User: The target is a four helix bundle protein.

Target sequence: MSKYKYDIENRLINFSVNVILVSGNLNGSFASQHLAKQLIRSTTSAALNYGEAQSAESPRDFLHKMRLCLKELRESLVNLKIQKGAELIENFKKLDELLEENNQLIAIFVTSIRTSEQKNK

Starting nanobody: EVQLVESGGGLVKPGGSLRLSCAASGFTVSDYTMAWFRQAPGKEREFVSAIFRNGNTYYVDSVKGRFTISRDNAKNSLYLQMNSLRAEDTAVYYCAAAPQVAGDINDMEYWGQGTLVTVSS

This is the structural model for those sequences.
């Protein structure tokens, strides 16, 4: 993955797609299905909130929507860690790739929020 | 012992270019998240750009399209190519590293001493 800078929106969409794809190969337990539903909700909500942030009505509205994205990404990270610890996802390589991308997205949103806070003070 | 040594700073006219280098020792740069930060006089240190372990890059909006972060694993070094420099780019630039960044990218584990970049007529 050394190509080019990705648009953050595209990364959130691709992250959500990869979550959906890995969720189609779960081991079928109730816990895995329950956590997969929550994970899909969190990741797609992050992507949708980011899309809305691009059309924000004010700097305060932008920051609010960006903080919602960050909240959802932190929730998805905990969910992935739980699924890893409970061995609910058999594709370990894909799970580790999702954890890495989730961590990078969190770092990006923390940085973006901090930068926007400095500009609006 | 881990060390990060920046070089390449200097005085340059607006619109000019500089290439910053960061020589790393004590760890392998491709195993770490590597980043550039900068601190202008009287301001807080701010994030500029990162290259993650998998090669993904991220830039703050103010430098996107003008700055390029890269690494050379053979030389164990990090670079920042700065083009189209502006007065607001004047700062001390710091190289930073962390083995894994989750949450706050500003909590980097290792820091260099910094190299001064002055953009002035």
């Amino acid at each position: 993955m050394s190509k080019y800078k990705y648009d953050i929106e595209n990364r959130l969409i691709n992250f959500s797609v990869n979550v959906i794809l890995v969720s189609g190969n779960l081991n079928g337990s109730f816990a895995s299905q329950h956590l997969a539903k929550q994970l899909i909700r969190s990741t797609t909500s992050a992507a949708l909130n980011y899309g809305e942030a691009q059309s924000a009505e004010s700097p305060r509205d932008f920051l609010h929507k960006m903080r919602l994205c960050l909240k959802e990404l932190r929730e998805s990270l905990v969910n992935l860690k739980i699924q890893k610890g409970a061995e609910l996802i058999e594709n370990f390589k894909k799970l580790d790739e999702l954890l890495e991308e989730n961590n990078q997205l969190i770092a990006i949103f923390v940085t973006s929020i901090r930068t926007s806070e400095q500009k609006n003070k | 012992e881990v060390q990060l040594v920046e070089s390449g700073g200097g005085l340059v006219k607006p619109g000019g270019s500089l290439r910053l280098s960061c020589a790393a020792s004590g760890f392998t740069v491709s195993d770490y998240t590597m980043a550039w930060f900068r601190q202008a006089p009287g301001k807080e240190r701010e994030f500029v750009s990162a290259i993650f372990r998998n090669g993904n890059t991220y830039y703050v909006d103010s430098v996107k399209g003008r700055f390029t972060i890269s690494r050379d694993n053979a030389k164990n070094s990090l670079y920042l190519q700065m083009n189209s420099l502006r007065a607001e780019d004047t700062a001390v630039y710091y190289c930073a590293a962390a083995p894994q960044v989750a949450g706050d990218i500003n909590d980097m584990e290792y820091w260099g001493q910094g190299t001064l970049v002055t953009v002035s007529s």

Model: The structures and binding effects here are all computed; none of these binders has been made or tested.

User: Numbering each chain sequentially, what does Gly103 to Glu in the binder's CDR3 do?

Model: Predicted binding is reduced. Gly103 grazes the target's Ile106, Ala107 and Val110, and the mutant has no reliable pose. A long, charged side chain may fit poorly with the loop as it stands. The starting nanobody remains the template.

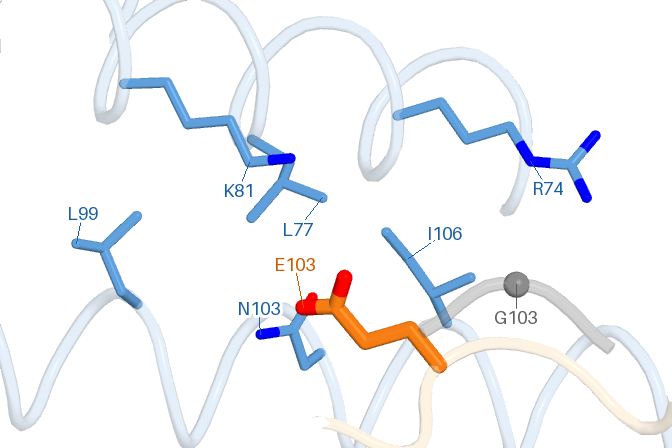
Gly103 to Glu, overlaid on the template's pose, with the old residue gray, the new one orange and target residues, including Arg74 and Ile106, blue. Here and below, any dashes link polar atoms that lie close in one sampled model; a bond that most other predictions lack is treated as absent in the text.

User: What about Asn56 to Tyr in CDR2?

Model: Predicted affinity decreases sharply. Asn56 hydrogen bonds to the target's Gln104, whereas the mutant cannot be placed with confidence. The ring is probably too bulky to preserve that bond.

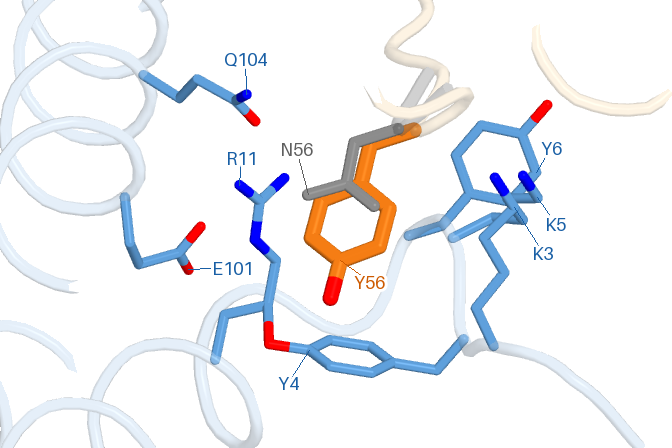
Asn56 to Tyr, with target Arg11, Glu101 and Gln104.

User: And Pro99 to Ser in CDR3?

Model: Predicted binding is essentially unchanged. Neither residue makes a lasting contact with the target, and the template keeps proline.

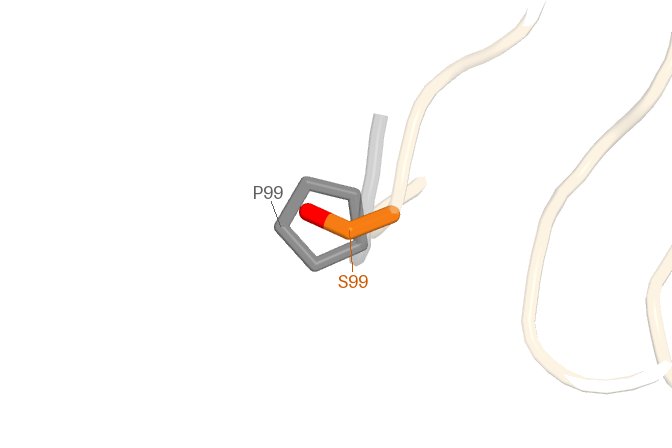
Pro99 to Ser, with no target residue near enough to show.

User: How does Asn54 to His in CDR2 fare?

Model: It is predicted to destabilize the complex severely. Asn54 also hydrogen bonds to target Gln104, and with histidine no dependable binding mode emerges. The larger ring may be unable to match the amide's geometry.

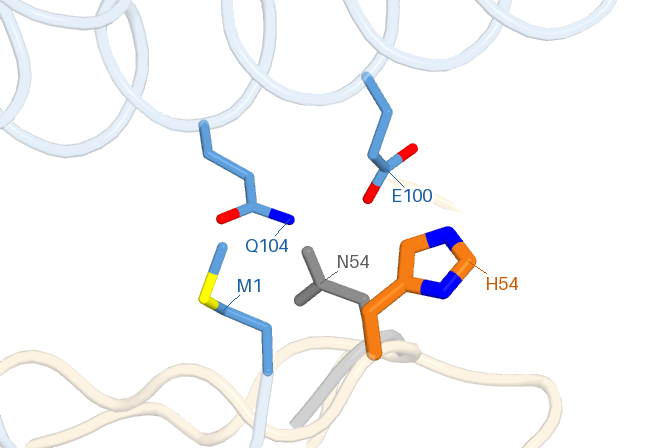
Asn54 to His, overlaid on the template's pose, with target Glu100 and Gln104.

User: What happens next door, with Gly55 to Asp?

Model: Predicted affinity stays about level. Although its neighbours both bond to the target, position 55 has no steady contact as either residue. Glycine stays.

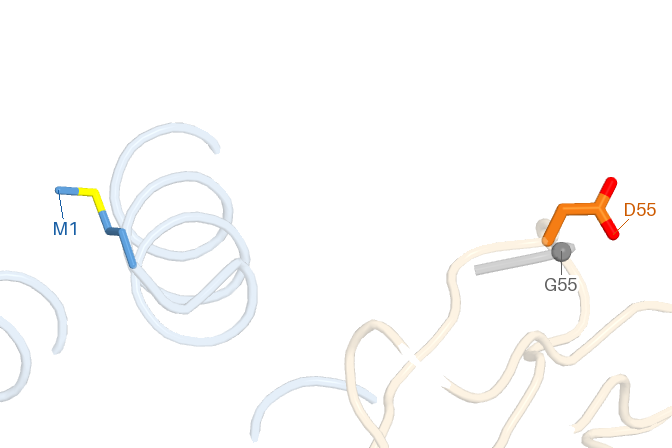
Gly55 to Asp, with target Met1.

User: What does Asn56 to Asp do?

Model: Predicted binding is greatly reduced. The template's hydrogen bond to target Gln104 gives way to an uncertain pose. Aspartate matches asparagine in size, but is charged and lacks its hydrogen bond donor. Together with the tyrosine mutant, this suggests that the site needs a small, neutral amide.

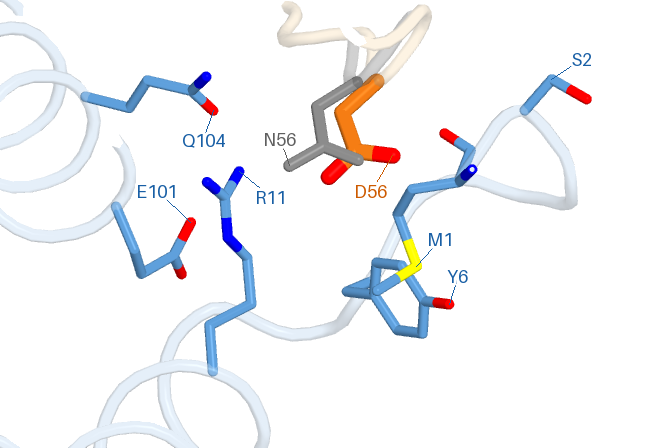
Asn56 to Asp, overlaid on the template's pose, with target Arg11, Glu101 and Gln104.

User: And Tyr58 to Thr, further along CDR2?

Model: The modelled interface deteriorates badly. Tyr58 lies against the target's Ile8, Ile108 and Thr111 and hydrogen bonds to Ser112. The mutant finds no convincing pose, probably because threonine, despite its hydroxyl, is too short to cover this largely hydrophobic patch.

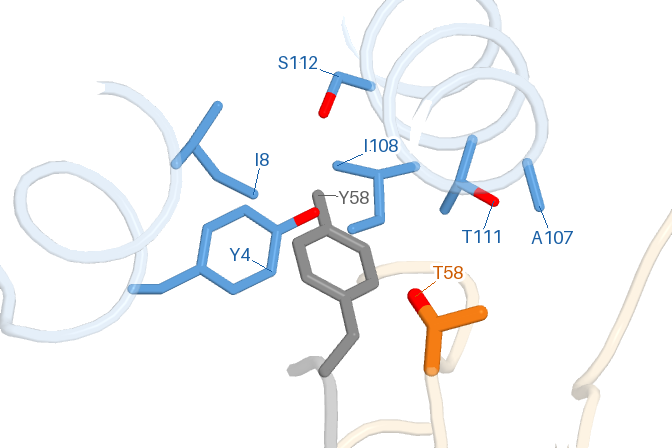
Tyr58 to Thr, with target Ile8, Ile108, Thr111 and Ser112.

User: What about Ala102 to Pro in CDR3?

Model: Predicted affinity increases greatly. Ala102 has no steady contact, and proline only brushes target Ala107. However, the binder's Val101 now packs against target Asn103 and Gln104, while its Tyr58 loses contact with target Thr111. Proline restricts the backbone, so it may hold the loop in a shape that seats Val101. This mutant becomes the template.

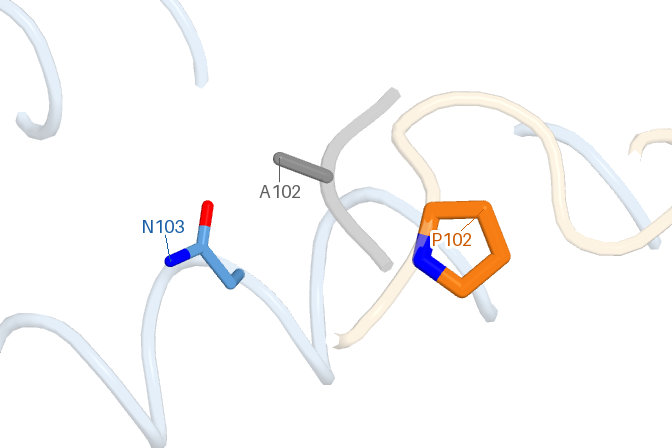
Ala102 to Pro, with target Asn103.

User: How does Asp104 to Thr in the same loop compare?

Model: It is predicted to destabilize the complex strongly. Asp104 rests on target Val110 and forms a salt bridge with Arg114. Threonine keeps no stable contact and the binder shifts, suggesting that the charge pair helps anchor CDR3.

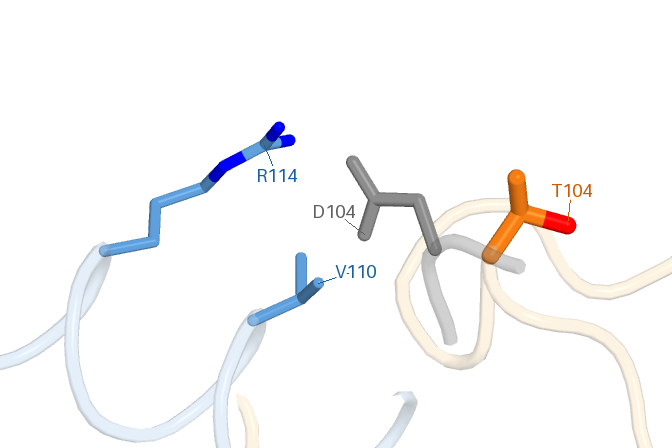
Asp104 to Thr, with target Val110 and Arg114.

User: What follows from Phe52 to Pro in CDR2?

Model: There is a large decrease in predicted affinity. Phe52 packs against target Gln104, and the mutant's placement is uncertain. Proline removes the aromatic surface and may also distort the loop carrying Asn54 and Asn56.

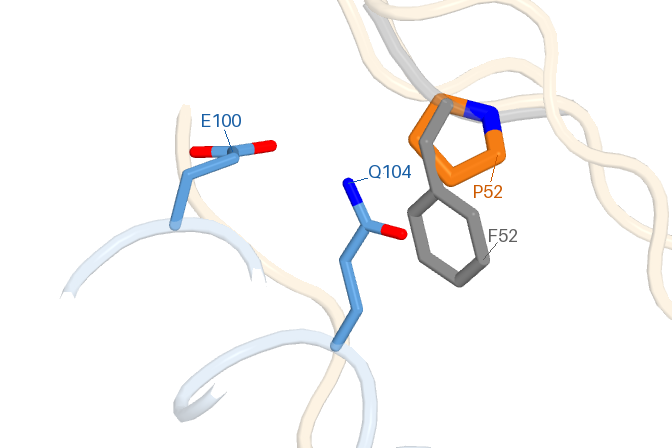
Phe52 to Pro, overlaid on the template's pose, with target Glu100 and Gln104.

User: And Pro102 to Leu?

Model: Predicted binding is reduced. A light touch on target Ala107 is exchanged for one on Asn103, and the binder's Val101 loses its packing against target Asn103 and Gln104. This fits the idea that proline acts through loop shape, and Pro102 stays.

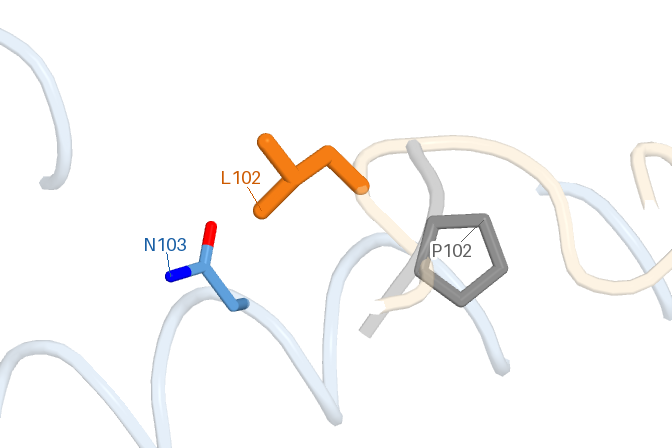
Pro102 to Leu, with target Asn103.

User: What does Gly103 to Glu do on the present template?

Model: Here it is predicted to stabilize the complex. Glycine's faint contacts with target Ile106, Ala107 and Val110 are replaced by a salt bridge to Arg74, and the binder's Tyr59 gains packing against target Tyr4. The same mutation reduces predicted binding in the starting nanobody, which differs only at position 102, so Pro102 plausibly orients the glutamate toward the arginine. Glu103 joins the template.

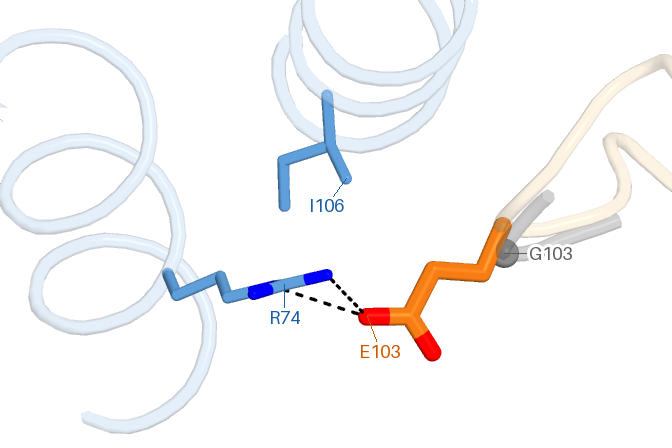
Gly103 to Glu, with target Arg74 and Ile106.

User: How about Tyr58 to Ala?

Model: Predicted affinity decreases steeply. In this template Tyr58 sits against target Ile108, and the alanine mutant has no trustworthy pose. As with threonine, losing the ring probably leaves hydrophobic surface uncovered.

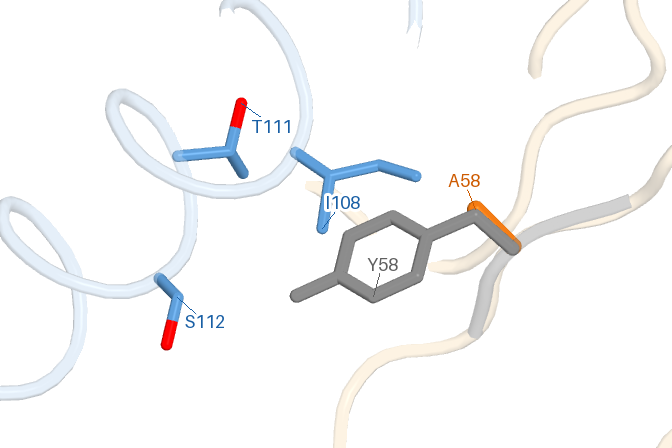
Tyr58 to Ala, overlaid on the template's pose, with target Ile108, Thr111 and Ser112.

User: What is the effect of Ile105 to Leu in CDR3?

Model: The modelled interface improves. Isoleucine packs against target Ala107. Leucine keeps that contact and adds both packing and a backbone hydrogen bond with Thr111. Its branch lies further from the backbone, which may let the loop settle more snugly on the helix. The template takes Leu105.

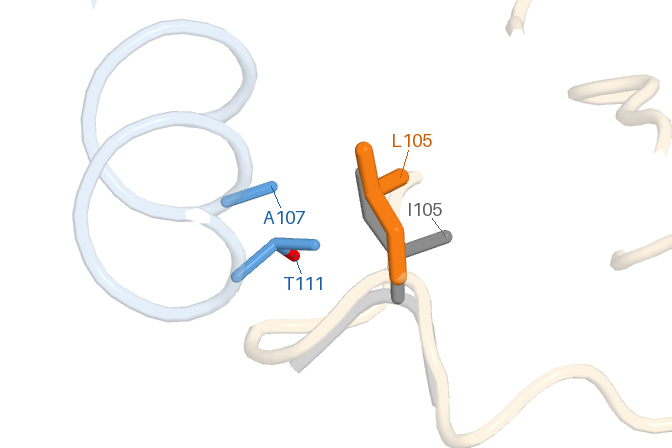
Ile105 to Leu, with target Ala107 and Thr111.

User: And Asn54 to His on this template?

Model: Predicted binding is reduced. The hydrogen bond to target Gln104 disappears, and histidine merely skims Glu100. The penalty is milder than in the starting nanobody, perhaps because the altered CDR3 helps hold the binder in place, but Asn54 is retained.

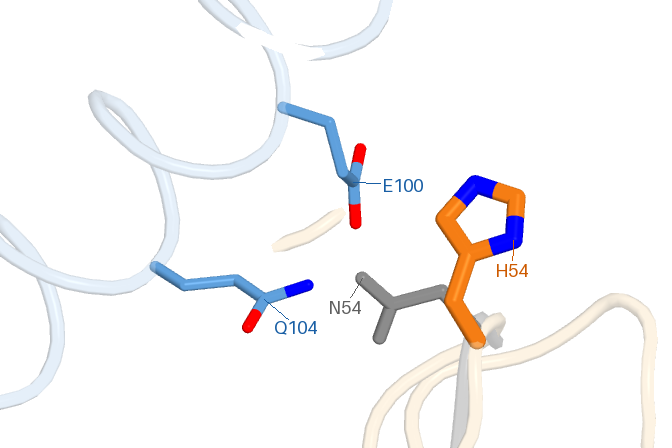
Asn54 to His, with target Glu100 and Gln104.

User: Which design ranks highest overall?

Model: The template carrying Ala102 to Pro, Gly103 to Glu and Ile105 to Leu. Its predicted binding is greatly improved over the start, and its interface is modelled with confidence.

Its sequence: EVQLVESGGGLVKPGGSLRLSCAASGFTVSDYTMAWFRQAPGKEREFVSAIFRNGNTYYVDSVKGRFTISRDNAKNSLYLQMNSLRAEDTAVYYCAAAPQVPEDLNDMEYWGQGTLVTVSS

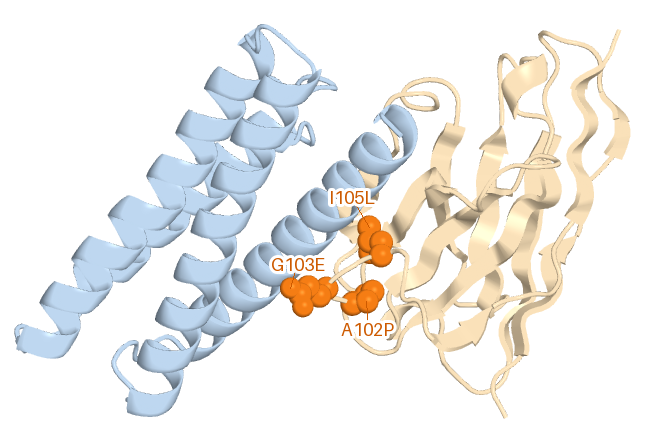
The whole final complex, with the target pale blue, the binder pale orange and side chains that differ from the start as orange spheres.

User: What does this target want from a binder?

Model: The predictions favor a binder that grips the target's helix from Glu100 to Gln118. In CDR2, they favor an aromatic Phe52 and the small amides of Asn54 and Asn56 around target Gln104, with Asn56 also reaching target Glu101 and Arg11. The large ring of Tyr58 covers target Ile8 and Ile108, and the residue hydrogen bonds to Ser112.

In CDR3, they favor proline at 102, apparently to seat Val101, and leucine at 105 against target Ala107 and Thr111. Acidic side chains meet the target's arginines: Asp104 pairs with Arg114, and Glu103 with Arg74 when Pro102 is present.

The final model also has salt bridges from binder Arg53 and Asp107 to target Glu100 and Arg114, respectively. In the framework, Phe47 rests on target Thr111 and Glu44 hydrogen bonds to target Gln118. No mutant shows how much these contacts contribute.

The predictions argue against replacing the asparagines at 54 and 56, shrinking Tyr58, putting proline at 52 or removing the charge at 104. The mutations at 55 and 99, which lack steady target contacts, make little predicted difference.